Variants of a minibinder against a Pseudonocardiaceae ester cyclase

The binder covers a mostly hydrophobic surface of an ester cyclase from Pseudonocardiaceae: a pocket with strands for a floor and helices and loops for walls, bordered by patches rich in methionine, leucine and isoleucine. The binder has 63 residues, arranged as three helices and a short C-terminal tail. All structures and changes in binding here come from computation, with nothing measured.

Target sequence: MTGAQLVKHITEKVVNQGDLSIVYDLFASDYVAHKTGMSLPRGPEAFKMSVRQWRDAFPDYRVVIEDVFESGDLVTSRYVAEGTHLGALMGIPPSEKGFKITGTEVHRVADGKVAESWLADDIPRLLSDLGILAPVNTRPGQWT

Starting design: SYVDEELEKIQKIWENGKLEEAIRLLKELYEKIVEESGDTEEGKREIEKAIFLYFKLIFAYPV

Predicted starting complex, target first:
């Protein structure tokens, strides 16, 4: 399985179908993820919980990979994610509003497993689509 | 602020891998803000901060 095939497999089986039983077959036990402005927990348990929470809040949650590129041990994906707010979010009742966001992820593959990831997404757009937050460009000081 | 300090503590608990504890504390803080100040402008802003942290931590992995 190539690195690109591995990433596509994770997206379809784990993220889109909710099969959490294969996560440790596909991710390193010491997996590391990076996101600007925060540290993420080591190992794939936070990823597993995240998949569960996405699917609980958005039962129709689906990710479509638009492009995937592989260079050495790095795999880059560009994706579109969509869903409908049909489950509870913390204490926010389902609004039945939909969202559509894009994002990119870079993964380092080692020994046939995802060992490291760099995550970039448009969560503020998701929250705006759901009516939970105001659009980012309306915040004070951003344009003056 | 008190809410900013609590959110920072919760983020560190999450970062240390105590995932269920972080979710529980965040839900409790959210519910407390709603109950005590949810109809004030300051309370609404604090609710938005709690929701944003929830997405940043728990929804960190969209793919």
């Amino acid at each position: 399985m190539t690195g690109a095939q591995l990433v596509k497999h994770i997206t379809e089986k784990v993220v889109n179908q909710g099969d959490l039983s294969i996560v440790y077959d596909l991710f390193a036990s010491d997996y590391v993820a990076h996101k600007t402005g925060m540290s993420l927990p080591r190992g794939p348990e936070a990823f597993k919980m995240s998949v569960r929470q996405w699917r609980d809040a958005f039962p129709d949650y689906r990710v479509v990979i638009e492009d995937v590129f592989e260079s050495g041990d790095l795999v880059t994906s560009r994706y579109v994610a969509e869903g409908t707010h049909l489950g509870a979010l913390m204490g926010i009742p389902p609004s039945e509003k939909g969202f559509k966001i894009t994002g990119t992820e870079v993964h380092r593959v080692a020994d046939g497993k995802v060992a490291e990831s760099w995550l970039a997404d448009d969560i503020p757009r998701l929250l705006s689509d759901l009516g939970i937050l105001a659009p980012v460009n309306t915040r004070p000081g951003q344009w003056t | 602020s008190y809410v900013d300090e609590e959110l920072e503590k919760i983020q560190k608990i999450w970062e240390n891998g105590k995932l269920e504890e972080a979710i529980r504390l965040l839900k409790e803080l959210y519910e407390k803000i709603v109950e005590e100040s949810g109809d004030t402008e300051e309370g609404k802003r604090e609710i938005e901060k709690a929701i944003f942290l929830y997405f940043k931590l728990i929804f960190a992995y969209p793919v």

At the start, the binder's first helix and the beginning of its second lie against target S39, P41, E45, A46 and M49. The second helix continues past target M90, while the third meets L89, I123, L127 and their neighbours on the target. The binder's tail, A60 to V63, reaches into the pocket toward target Y79 and E105. Each variant is compared with the parent, the best design so far, which is initially the starting design.

The predicted outcome of E48->G for engagement of the target is essentially no change. The glutamate, in the binder's third helix, rests against target L133, which glycine only grazes. Binder F59 also exchanges some neighbours, and binder A60 loses its backbone hydrogen bond to target K35. The glutamate's contact appears to contribute little, and the parent stays as it is.

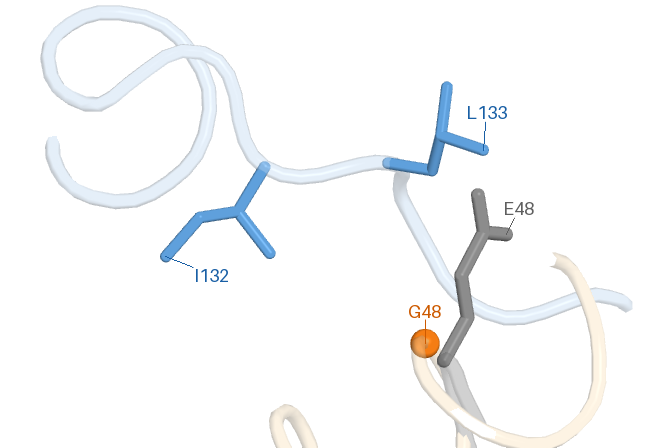
E48->G near target I132 and L133, with the old side chain in gray, the new one in orange and the target's residues in blue. Here and below, any dashes link polar atoms that lie close in one sampled model; a bond that most other predictions lack is treated as absent in the text.

The computed verdict on E15->Y is about the same binding. In the first helix, glutamate touches target S39, and the larger tyrosine reaches L40 as well. Meanwhile the binder's tail gives up contacts with target L40, W54 and T11, so gains and losses may cancel. The replacement is not carried forward.

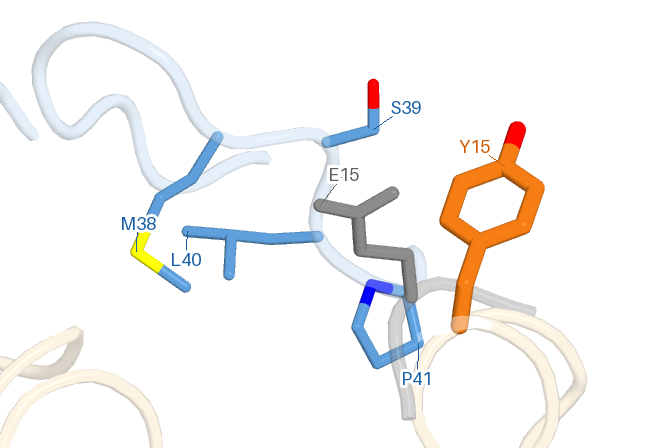
E15->Y beside target M38, S39, L40 and P41.

With V63->Q in place, the binder is predicted to bind the target more readily. This last residue of the tail sits in the pocket, where valine contacts target T11, V63, Y79 and E105. Glutamine keeps the backbone hydrogen bond to target E105, adds another to T11, touches W54 and forms a side-chain hydrogen bond with target Y61. A longer, unbranched side chain plausibly fills this partly polar space better than short, branched valine, though the gain need not come from the amide itself. This variant becomes the parent.

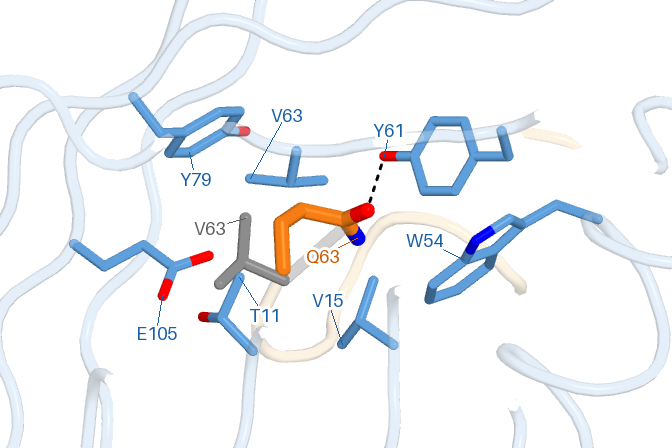
Binder replacement V63->Q among target T11, W54, Y61, V63, Y79 and E105.

Once L26->F is introduced, the modelled interaction between binder and target strengthens. Both side chains lie against target M90 from the second helix. Nearby, binder A50 now meets M90 too, binder I51 trades target I92 and I132 for L89, and binder I23 reaches target Q53. Aromatic rings pair well with methionine's polarizable sulfur, so a better seat for M90 is a reasonable explanation. The new parent carries L26->F/V63->Q.

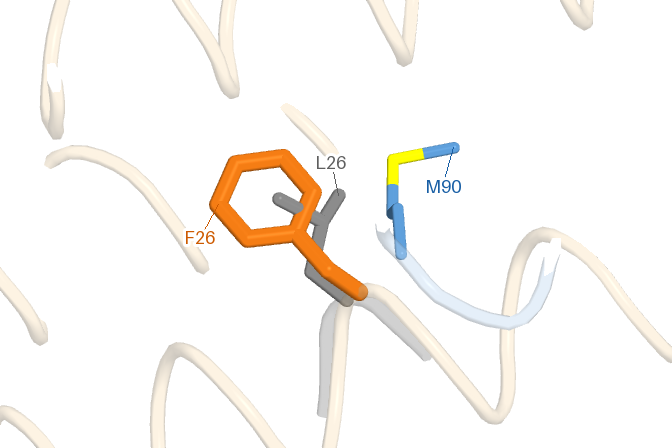
L26->F next to target M90.

For A50->V, the expected outcome is no real change in engagement. This third-helix position touches target M90 as either alanine or valine. Binder I51 switches back from target L89 to I92 and I132, but valine's extra methyl groups find no new partner of their own. The parent keeps alanine.

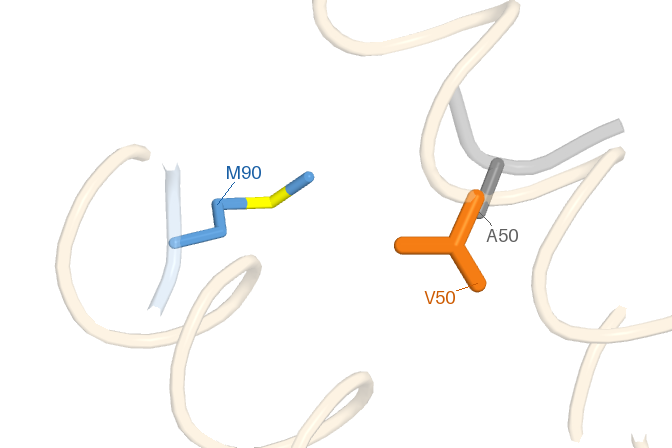
A50->V next to target M90.

The verdict on K56->L is that predicted binding holds steady. Lysine in the third helix leans on target M38, and leucine does the same, with no contacts changing elsewhere. The hydrocarbon part of lysine probably already supplies what this methionine needs. The parent is unchanged.

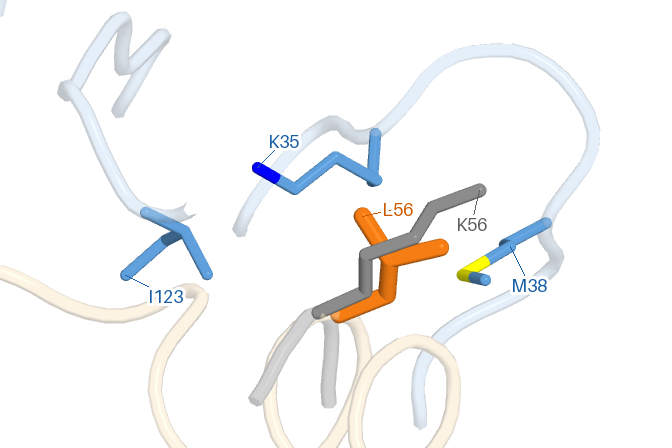
K56->L with target K35, M38 and I123.

Carrying Y30->M, the binder is expected to bind the target much as before. The second-helix tyrosine spans target M90, G91 and I92, whereas methionine touches only M90. Binder A50 and I51 lose contact with M90, but I51 picks up target I92 and I132, which may compensate for the missing ring. Tyrosine stays in the parent.

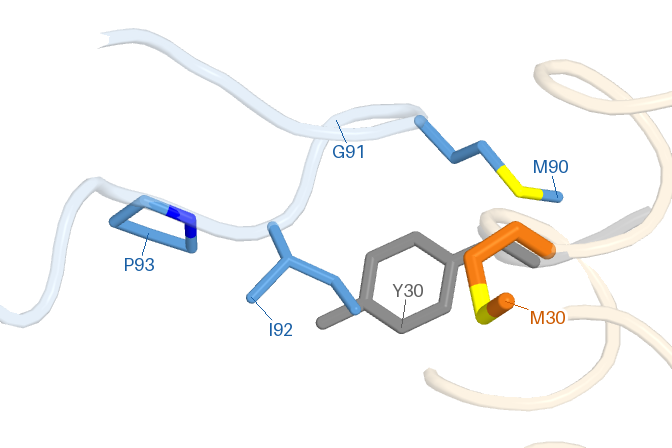
Y30->M beside target M90, G91, I92 and P93.

Once I23->L is introduced, the computed interaction persists almost unaltered. Both isomers sit in the second helix against target M49 and Q53. Moving the branch point preserves size and hydrophobicity, and this surface seems indifferent to the difference in shape. The parent retains isoleucine.

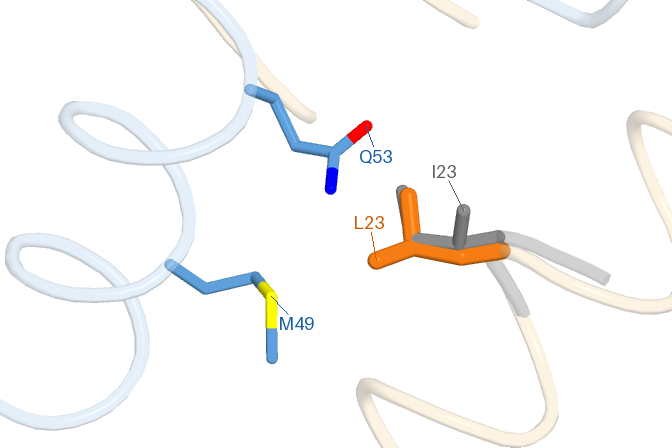
I23->L with target M49 and Q53.

The outcome of K56->I for predicted engagement is no appreciable change. Isoleucine keeps lysine's contact with target M38 and also reaches K35, while binder A50 and F52 lose touch with target M90 and L133, respectively. Together with the leucine variant, this suggests that a purely hydrophobic side chain offers little advantage here. Lysine remains.

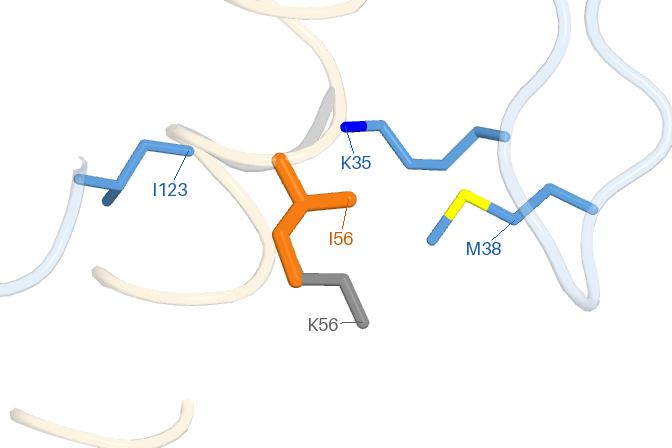
K56->I with target K35, M38 and I123.

The verdict on W14->Y is improved binding in the prediction. Tryptophan in the first helix lies against target P41 and M49, while tyrosine settles against L40 and P41. Elsewhere, binder I51 moves from target L89 to I92 and I132, and binder F59 gains target Q53. Hydrogen bonds from binder E15 to the backbone of target S39 and from binder Y54 to target Q53 disappear. The smaller ring may fit the target loop more comfortably, but these mixed changes do not settle the cause. The parent now carries W14->Y/L26->F/V63->Q.

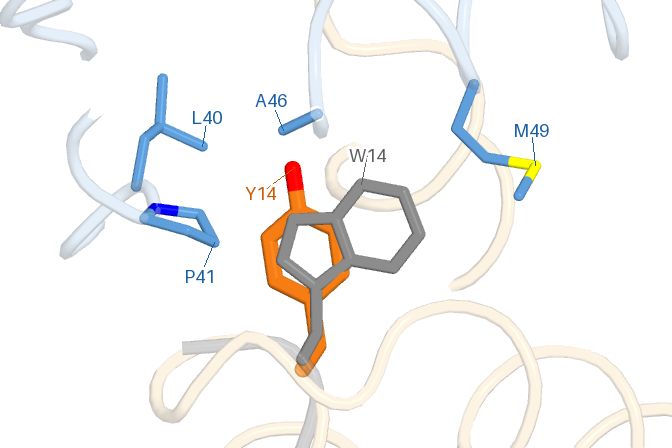
W14->Y near target L40, P41, A46 and M49.

Given F55->W, the binder is predicted to bind the target far less readily. The parent's phenylalanine projects from the third helix into a hydrophobic cluster of target F58, L89, I123, L126 and L127. With tryptophan, the binder cannot be placed reliably, so its new contacts are unknown. The likely problem is that a recess suited to a single ring lacks room for the larger indole. Phenylalanine is kept.

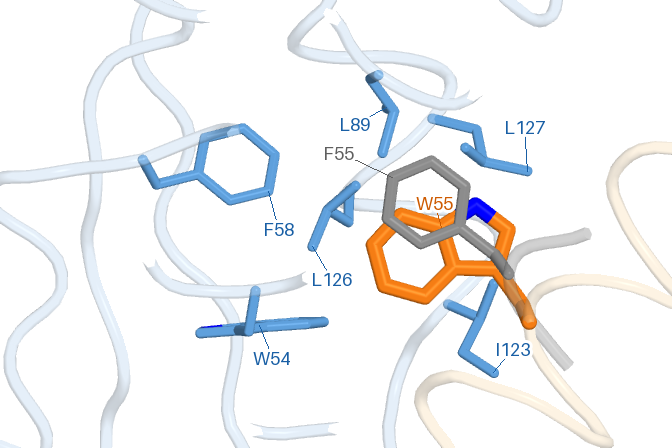
F55->W among target W54, F58, L89, I123, L126 and L127.

Once A60->Y is introduced, the modelled interaction weakens sharply. Alanine begins the tail and holds target K35 through a backbone hydrogen bond. The tyrosine variant yields no trustworthy bound arrangement. A bulky ring here may obstruct the close approach that the tail needs to enter the pocket. The parent keeps alanine.

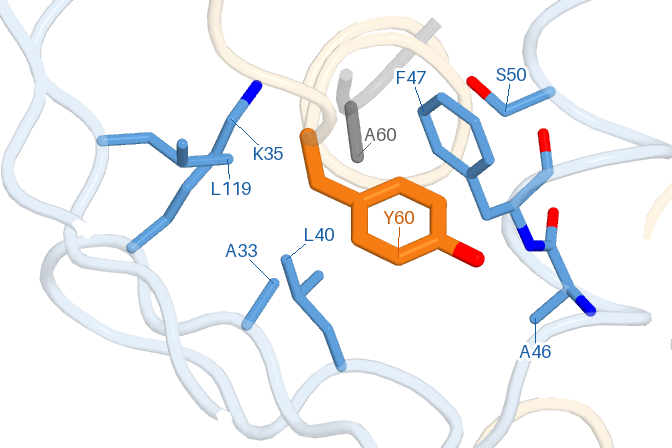
A60->Y with target A33, K35, L40, F47, S50 and L119.

The computed outcome of F52->Y for engagement of the target is a loss. Either ring lies against target I123 and P124 from the third helix, and the variant even adds a backbone hydrogen bond between binder I58 and target S50. The contacts therefore do not explain the result. One possibility is that the hydroxyl sheds water beside a nonpolar patch without finding a partner. The replacement is dropped.

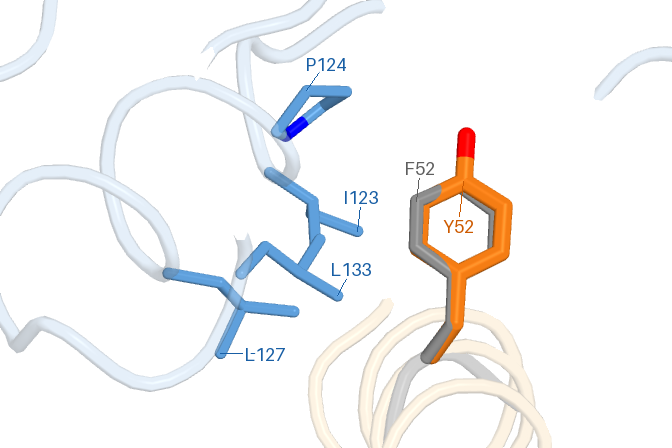
F52->Y near target I123, P124, L127 and L133.

The predicted verdict on P62->L is greatly reduced binding. In the parent's tail, proline nestles against target W54 and Y79 and makes a backbone hydrogen bond with target Y61. The leucine variant's position on the target is too uncertain for contacts to be read. Proline restricts backbone rotation, so leucine may let the tail lose its shape, besides demanding more room. Proline stays.

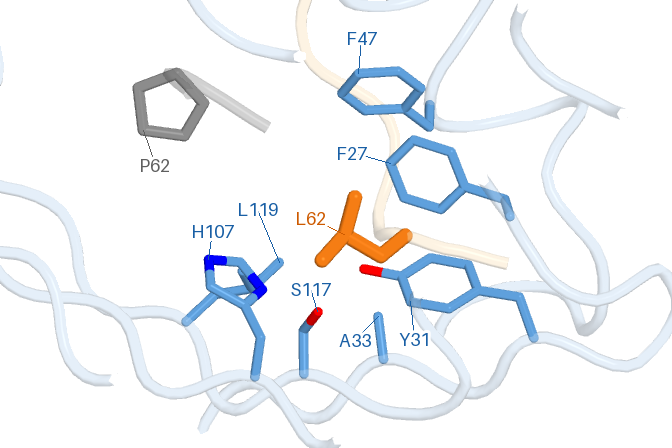
P62->L, with the variant laid onto the parent's pose, near target F27, Y31, F47, H107 and L119.

With F59->R, the binder is expected to bind much less readily. Phenylalanine at the end of the third helix is surrounded by target Q53, W54, A57, F58 and L89, and its backbone hydrogen-bonds to W54. No dependable complex emerges with arginine. Burying a positive charge among these largely nonpolar residues is probably costly, as is losing the aromatic ring. The parent stands.

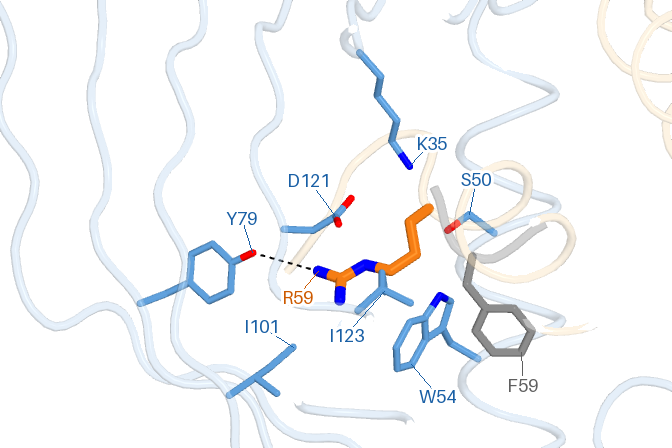
F59->R with target K35, S50, W54, Y79, D121 and I123.

Once Q63->M is introduced, the predicted interaction stays about level. In the current parent, glutamine hydrogen-bonds to target T11 and S77 and touches target V63, Y79 and E105. Methionine instead lies against target F27 and F47, with its backbone bonding to T11 and E105. The pocket apparently accepts either polar or hydrophobic contacts, which suggests that reach and flexibility matter more than the amide. Glutamine remains in the parent.

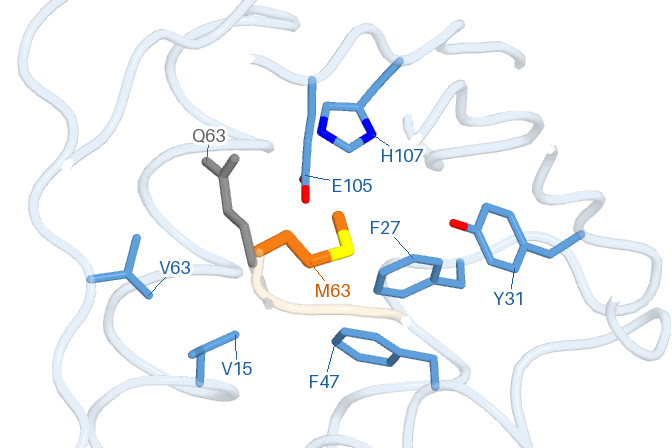
Binder replacement Q63->M among target V15, F27, Y31, F47, V63 and E105.

The outcome of F59->K for modelled engagement is a large loss. The ring that lay against target W54, F58 and L89 is gone, and the binder has no credible placement from which to read lysine's contacts. As with arginine, a flexible, charged side chain seems a poor substitute in this hydrophobic part of the site. Phenylalanine is retained.

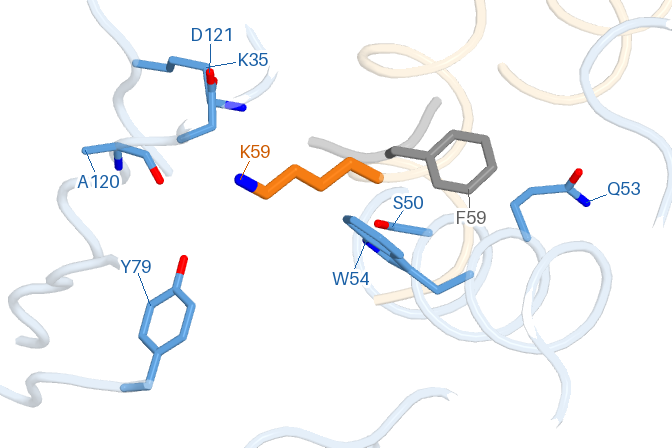
F59->K, with the variant laid onto the parent's pose, near target K35, Q53, W54, Y79 and D121.

The verdict on P62->G is much weaker predicted binding. Glycine removes the ring that met target W54 and Y79, and the variant's bound position is unresolved. Since both a larger and a smaller residue fare badly, crowding alone is an unlikely explanation. Proline's compact shape and its restraint on the backbone probably matter, and the parent keeps it.

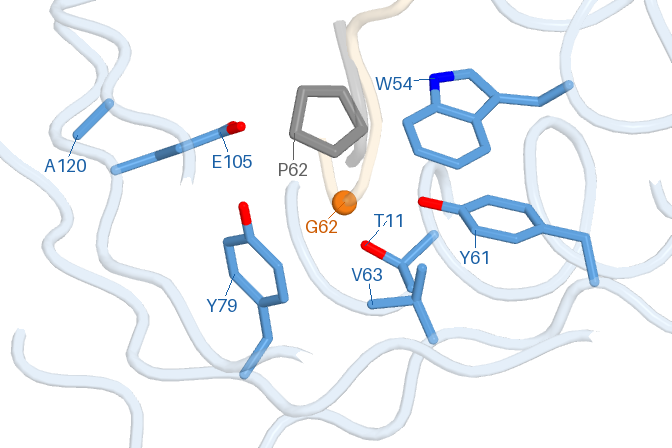
P62->G, with the variant laid onto the parent's pose, near target W54, Y61, Y79 and E105.

The best design of the series carries W14->Y/L26->F/V63->Q. It is predicted to bind far better than the starting design, and its interface is modelled with confidence.

Final design: SYVDEELEKIQKIYENGKLEEAIRLFKELYEKIVEESGDTEEGKREIEKAIFLYFKLIFAYPQ

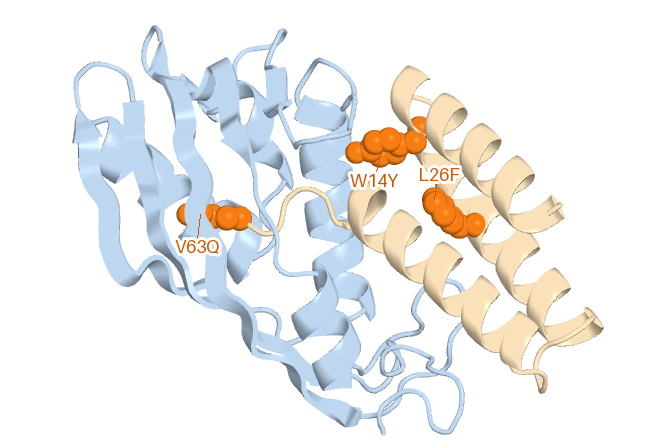
The whole final complex, with the target in pale blue, the binder in pale orange and the side chains that differ from the start as orange spheres.

The predictions favor a binder that lays an aromatic helix face against this target and threads a short tail into its pocket. On that helix they favor phenylalanine at binder position 52 against target I123 and P124, at 55 in the cluster around target L89 and L127, and at 59 beside target W54 and F58. In the tail they favor small alanine at 60, proline at 62 and a long, flexible side chain at 63, where glutamine and methionine do about equally well. Binder Y61 is also closely enclosed, by target Y31, F47, L119 and others, although no variant tests it.

Around the pocket, the predictions favor phenylalanine over leucine at binder position 26, against target M90, and tyrosine over tryptophan at 14, against target L40 and P41. Binder positions 15, 23, 30, 48, 50 and 56 tolerate the replacements tried without benefiting from them. The changes to avoid, on these predictions, are a positive charge at binder position 59, a larger ring at 55, bulk at 60, the loss of proline at 62 and, less severely, a hydroxyl on the ring at 52.